# A nanobody against a Micrococcaceae YceI family protein

The target is a YceI family protein from Micrococcaceae: MTQLDPAYAGTWRFDPGHTRIGFNARHAMVTKVRGAFNEVEGTVHIDAEDMGKCSVEMTVKVASVDTRNADRDQHLRTNDFFDAPKYPNIVFRSTRIDQVDENSFIVNGELTIKETTREIAVPLEFTGVETDPFGNLRAGFEGSRRIDRREYGVSWNKALDSGGVLVSERVLLEFEISAIKDAKGGAGAA

The starting nanobody, numbered sequentially along its chain, is: QVQLQESGGGLVQAGGSLRLSCAASGIIYEDTIWAWYRQTPGKQRERIAIISITGRKNYVDSVKGRFTISRDDAKNTMYLQMNSLIPEDTAVYYCNLFDFNGHTVSQFWGRGTQVTVSS

All structures and effects on binding described here are computed predictions rather than measurements.

## CDR2 and CDR3 against the target's strands

The first design changes the binder's isoleucine 53 to glutamine, glycine 102 to glutamate and valine 105 to phenylalanine. Its affinity is estimated to be lower than that of the starting nanobody, which remains the running best. In CDR2, Ile53 rests against target Pro123 and Arg145, whereas Gln53 hydrogen-bonds to target Ser144. In CDR3, Glu102 gives up glycine's backbone hydrogen bond to target Arg145 and lies near target Glu151, while Phe105 meets target Ile106 instead of Ala121. Binder Asp31 also loses its salt bridge to target Arg146. Repulsion between the glutamates is a plausible cost, though no change is isolated.

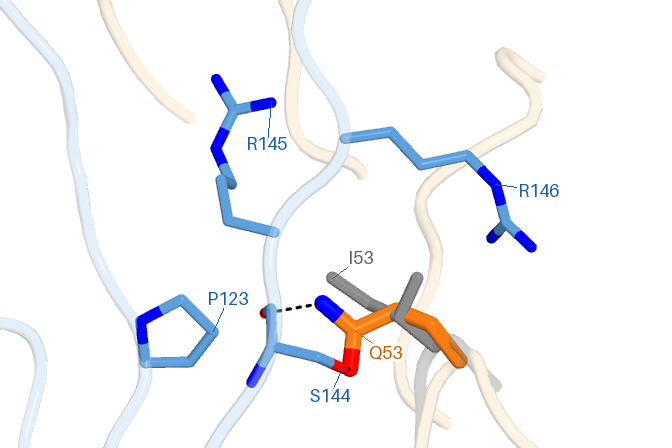
Isoleucine 53 to glutamine beside target Pro123, Ser144 and Arg145, with the old side chain gray, the new one orange and target residues blue. The close-ups each come from a single predicted structure, whose polar contacts are dashed; the description keeps to bonds found in a majority of the models.

Next, glycine 102 goes to serine and valine 105 to alanine. Compared with the running best, this binder shows about the same predicted affinity, and neither change is kept. Ser102 preserves the backbone bond to target Arg145. The smaller Ala105 only grazes target Ile106 and Ala121, but binder His103 gains a main-chain hydrogen bond with that alanine, perhaps offsetting the lost packing.

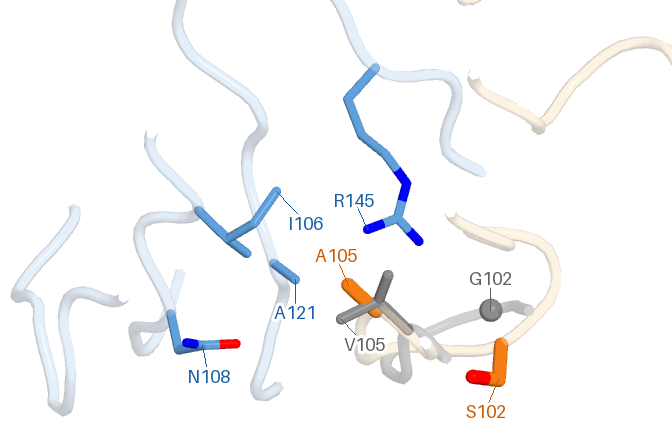
Valine 105 to alanine and glycine 102 to serine, with target Ile106, Ala121 and Arg145.

## Around target Pro123, Ile106 and Glu119

Changing isoleucine 33 to leucine in CDR1 leaves the nanobody a much weaker predicted binder. Ile33 sits against target Pro123, but the leucine variant cannot be placed reliably, so there are no new contacts to read. Since the two side chains are isomers, shape probably matters here, particularly branching at the beta carbon.

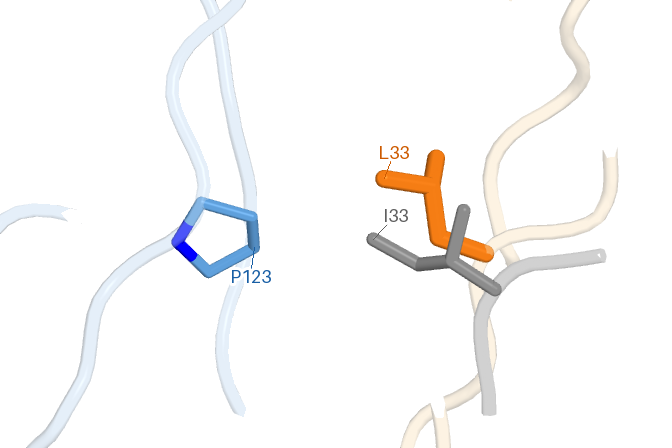
Isoleucine 33 to leucine beside target Pro123.

The variant with isoleucine 50 to valine and phenylalanine 98 to leucine has a higher estimated affinity than the running best, and both changes are carried forward. Ile50 in CDR2 only brushes target Glu125, and Val50 makes no persistent contact. In CDR3, Leu98 touches target Val100 and Ile106 more lightly than the phenyl ring does. Binder Tyr37 and His103 gain packing against target Asp101 and Glu119, respectively, and binder Val105 moves from target Ala121 to Ile106. Trimming bulk may let these other residues settle, since the changed residues' own contacts do not explain the gain.

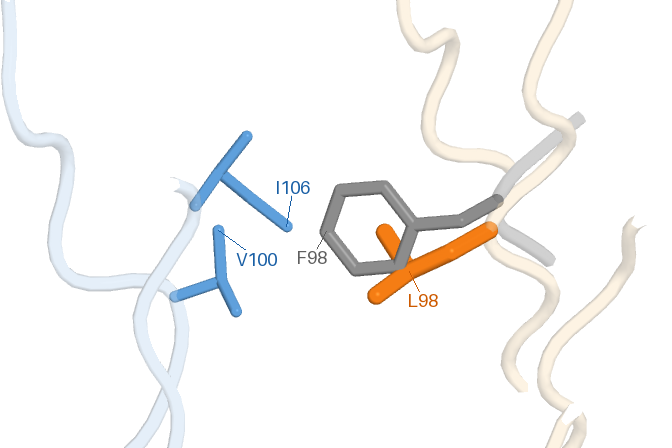
Phenylalanine 98 to leucine beside target Val100 and Ile106.

Relative to the new running best, the binder carrying histidine 103 to proline shows essentially no change in modelled affinity, so histidine stays. This CDR3 residue lies against target Glu119 and Ile120, and proline retains only the glutamate contact. The imidazole apparently contributes little that proline cannot replace.

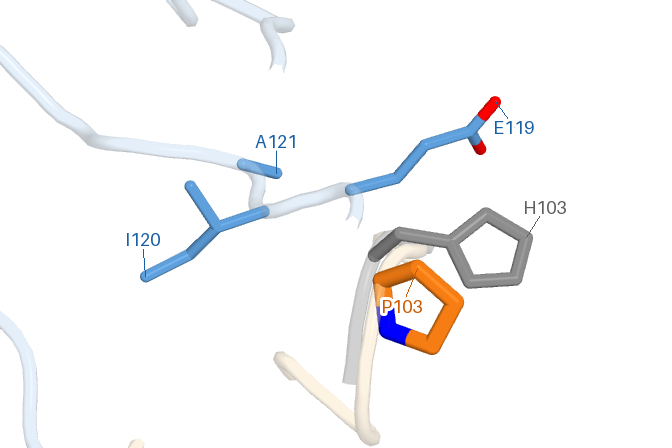
Histidine 103 to proline, with target Glu119, Ile120 and Ala121.

## The target's arginine cluster and Glu142

Changing glutamate 30 to arginine is predicted to leave a much weaker binder. Glu30 in CDR1 forms salt bridges with target Arg146 and Arg170, while Arg30 makes only glancing contact with Arg146. Binder Asp31 picks up a bridge to target Arg170, but binder Val105 leaves target Ile106. The likely problem is a positive charge facing an already positive patch.

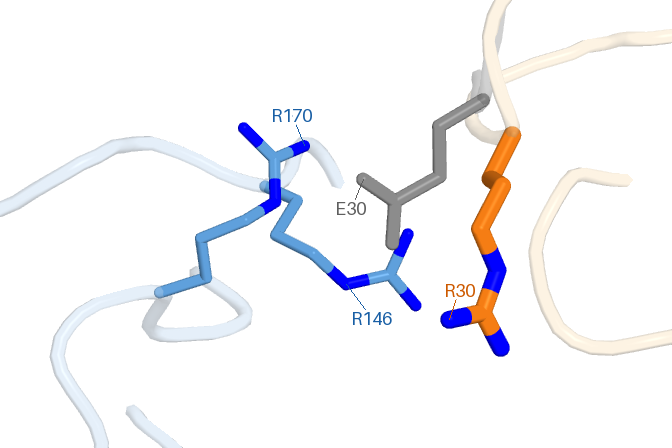
Glutamate 30 to arginine beside target Arg146 and Arg170.

Next door, the aspartate 31 to glutamine variant has an estimated affinity far below that of the running best. Asp31 forms salt bridges with target Arg145 and Arg146 and hydrogen-bonds to the latter's backbone. Gln31 bonds to the backbone of target Ser144 and Arg146, without the bridges. The whole binder shifts, and despite new contacts elsewhere, its Ile33 leaves target Pro123 and its Tyr37 leaves target Asp101. Both length and charge change here, and the longer side chain may be satisfying the target backbone at the expense of the overall fit.

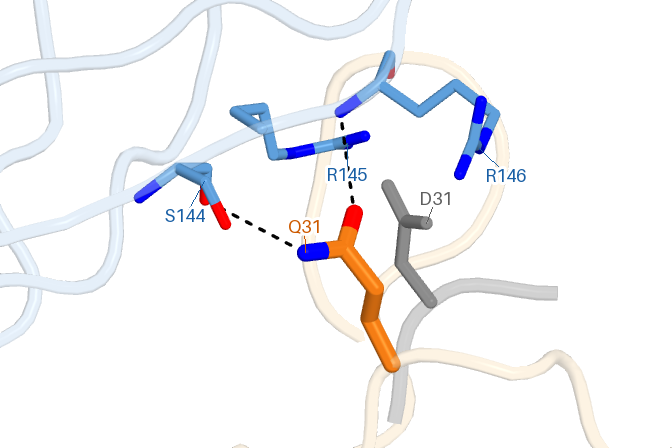
Aspartate 31 to glutamine, with target Ser144, Arg145 and Arg146.

Against the running best, the binder carrying asparagine 58 to proline shows a loss of predicted affinity. Asn58 in CDR2 only skims target Glu142, and Pro58 has no lasting target contact. So small a difference hardly explains the result, although proline may strain the local backbone, which also loses an amide hydrogen.

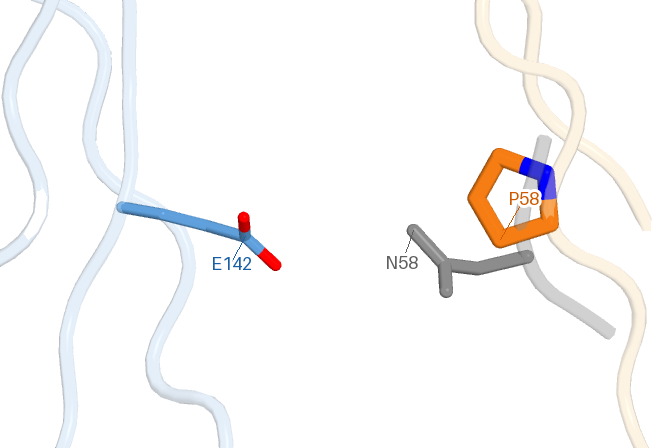
Asparagine 58 to proline beside target Glu142.

Changing aspartate 31 to glutamate leaves a weaker binder in the prediction, even with the charge conserved. Glu31 pairs with target Arg146 and Arg170 instead of Arg145 and Arg146, and the hydrogen bond to the Arg146 backbone disappears. Binder Glu30 also stops packing against that arginine. The extra methylene seems to carry the carboxylate past its best position, suggesting that reach matters here.

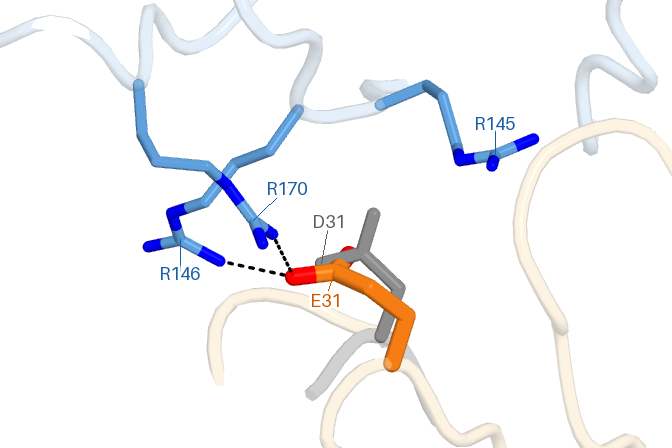
Aspartate 31 to glutamate, with target Arg145, Arg146 and Arg170.

## The loops around target Ser144 and Arg145

Another design combines isoleucine 53 to leucine, glycine 102 to glutamate and valine 105 to isoleucine. Its affinity is estimated to be far lower than that of the running best. Beforehand, binder Ile53 and Gly102 engage target Arg145, and binder Val105 meets target Ile106; afterwards, no dependable binding geometry emerges. Glu102 is shared with the first design, which makes it a suspect, but in both cases positions 53 and 105 change too.

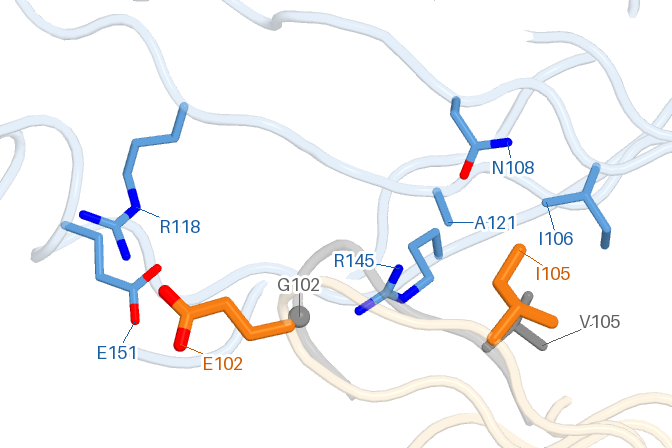
Glycine 102 to glutamate and valine 105 to isoleucine, overlaid on the earlier design's pose near target Ile106, Arg145 and Glu151.

In comparison to the running best, the binder carrying threonine 54 to asparagine shows a gain in predicted affinity, and the change is kept. Thr54 in CDR2 simply leans on target Leu172. Asn54 lies against target Ser144, bonds to it through its own backbone, and hydrogen-bonds to target Glu174. Binder Ile53 gains packing against target Pro123 and Ser144, although binder Val105 loses target Ile106. The small amide appears well matched to the hydroxyl and carboxylate exposed on these strands.

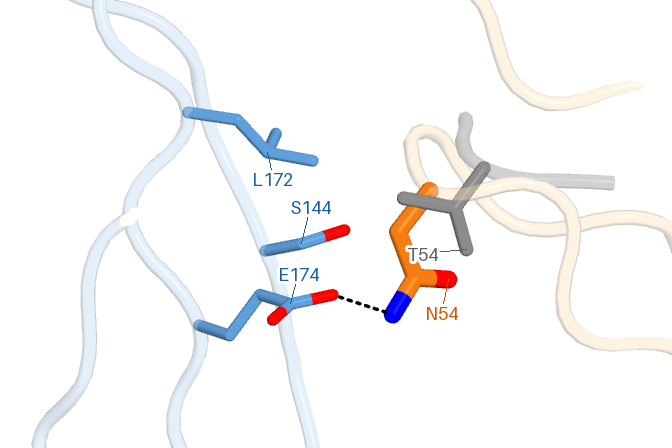
Threonine 54 to asparagine among target Ser144, Leu172 and Glu174.

Together, aspartate 31 to asparagine, isoleucine 33 to valine and asparagine 58 to arginine leave a stronger predicted binder, which becomes the running best. Asn31 forgoes the salt bridges but keeps aspartate's length, its packing against target Arg145 and Arg146, and its bond to the Arg146 backbone. Val33, still beta-branched, stays on target Pro123. Arg58 trades a hydrogen bond to target Glu142 for packing along target Glu125 and Thr127, an acidic neighborhood that should suit it. Binder Glu30 now holds target Arg146 through a backbone hydrogen bond instead of a salt bridge. No single change can take the credit, but a charge at position 31 is evidently dispensable in this combination.

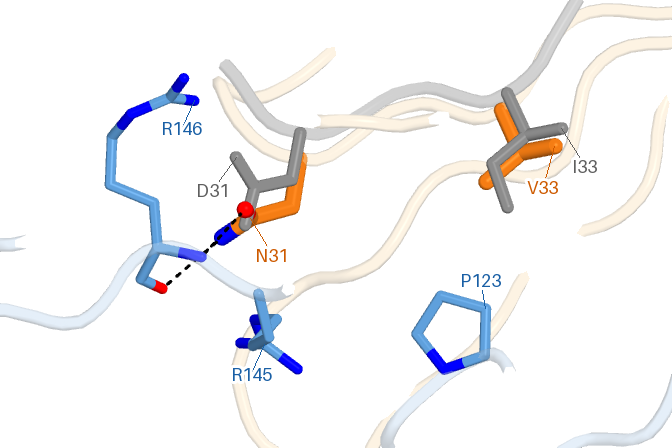
Aspartate 31 to asparagine and isoleucine 33 to valine, with target Pro123, Arg145 and Arg146.

## Across the sheet, from target Val100 to Arg170

With glutamate 30 to methionine, serine 52 to aspartate and leucine 98 to arginine, estimated affinity is lower than that of the running best. Met30 keeps the backbone bond to target Arg146 but cannot form a salt bridge with target Arg170. Asp52, like serine, only grazes the target around Ser144, while Arg98 hydrogen-bonds to the backbone of target Val100. Binder Arg47 loses its bridge to target Asp101, and binder Ile53 comes away from target Pro123 and Arg145. The new hydrogen bonds apparently fail to repay these losses.

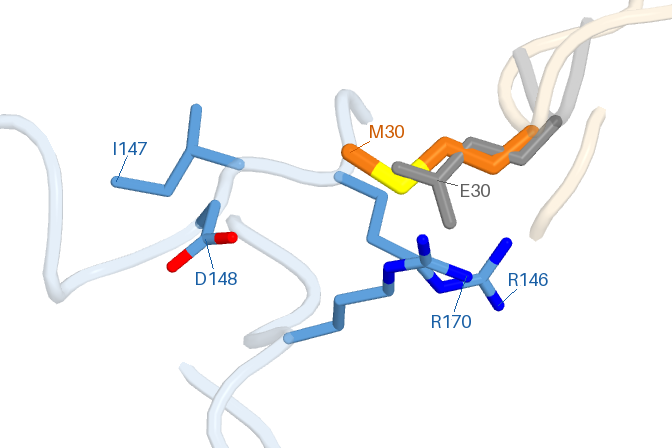
Glutamate 30 to methionine near target Arg146 and Arg170.

Set against the running best, the binder carrying asparagine 54 to tyrosine shows a large loss of computed affinity. Tyr54 still contacts target Leu172 and reaches target Arg34 with a hydrogen bond, but the bonds to target Ser144 and Glu174 are gone. So is binder Glu30's backbone bond to target Arg146. The ring is probably too large for the close polar fit that asparagine achieves.

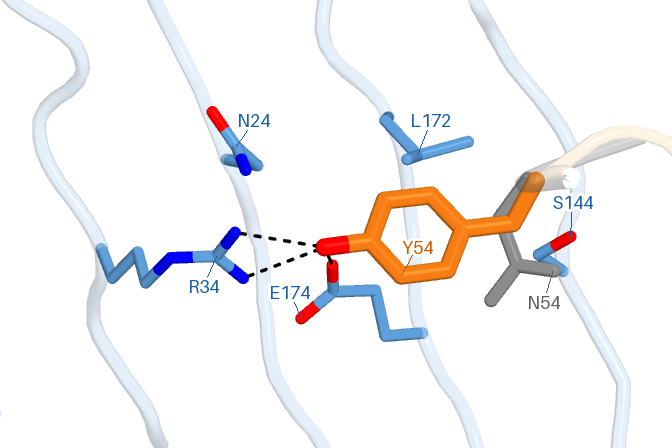
Asparagine 54 to tyrosine, with target Arg34, Ser144, Leu172 and Glu174.

Changing valine 33 to tyrosine, arginine 58 to leucine and leucine 98 to aspartate is expected to leave a far weaker binder. The original residues meet target Pro123, the Glu125 and Thr127 pair, and, lightly, Val100, respectively. The variant has no trustworthy placement, so crowding at the proline, a lost positive charge and a carboxylate beside nonpolar surface are only possible explanations.

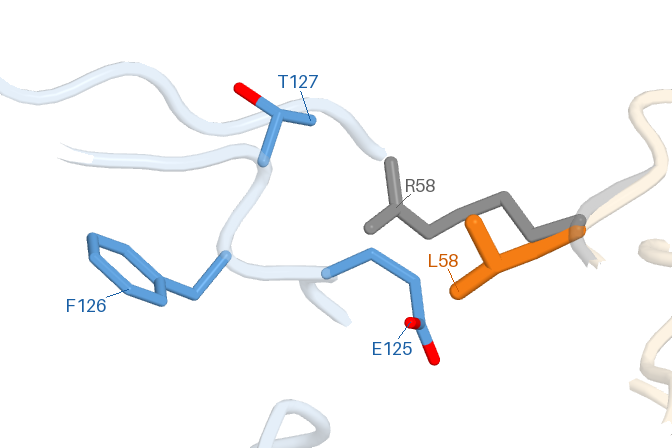
Arginine 58 to leucine, overlaid on the earlier design's pose beside target Glu125, Phe126 and Thr127.

The variant with glutamate 30 to leucine, asparagine 31 to tyrosine and phenylalanine 100 to methionine has an estimated affinity far below that of the running best. Binder Glu30 and Asn31 hold the target's arginine cluster, while binder Phe100 covers target Ile106, Ala121 and Pro123. The new complex is too uncertain to interpret, though disturbing a polar and a hydrophobic anchor together could well account for the loss.

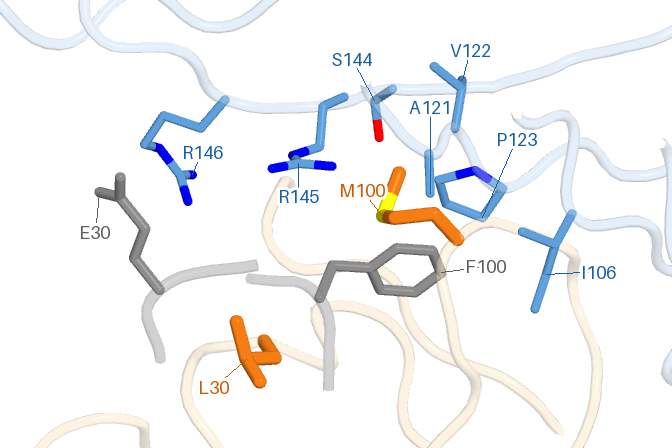
Phenylalanine 100 to methionine and glutamate 30 to leucine, overlaid on the earlier design's pose with target Ile106, Ala121, Pro123 and Arg146.

## The whole interface

The best design overall carries Asn31, Val33, Val50, Asn54, Arg58 and Leu98. Its interface is modelled with confidence, and it is predicted to bind far better than the starting nanobody.

Its sequence is: QVQLQESGGGLVQAGGSLRLSCAASGIIYENTVWAWYRQTPGKQRERIAVISINGRKRYVDSVKGRFTISRDDAKNTMYLQMNSLIPEDTAVYYCNLLDFNGHTVSQFWGRGTQVTVSS

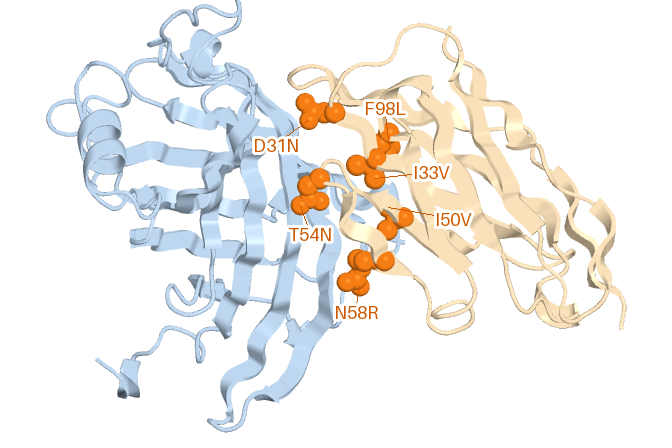
The final complex, with the target pale blue, the binder pale orange and side chains that differ from the start as orange spheres.

The predictions favor a binder that covers a nonpolar patch and complements the charges around it. Binder Phe100, Val105, Ile53 and a beta-branched residue at 33 cover the patch formed by target Ile106, Ala121 and Pro123. The target's Arg145, Arg146 and Arg170 suit glutamate at binder position 30 and a short hydrogen-bonding residue, aspartate or asparagine, at 31. Binder Asn54 suits target Ser144 and Glu174. The target's Asp101, Glu125, Glu142 and Glu176 are met by binder Tyr37, Arg47 and Arg56, none of them varied, along with Arg58. Smaller hydrophobic residues at binder positions 50 and 98 are favored as a pair, while proline at 103, or serine at 102 with alanine at 105, is tolerated.

On the binder, the predictions argue against arginine at 30, longer side chains at 31, leucine at 33, tyrosine at 54, proline at 58 and, less certainly, glutamate at 102. Even conservative changes can be costly on this surface, where length and branching appear to matter alongside charge.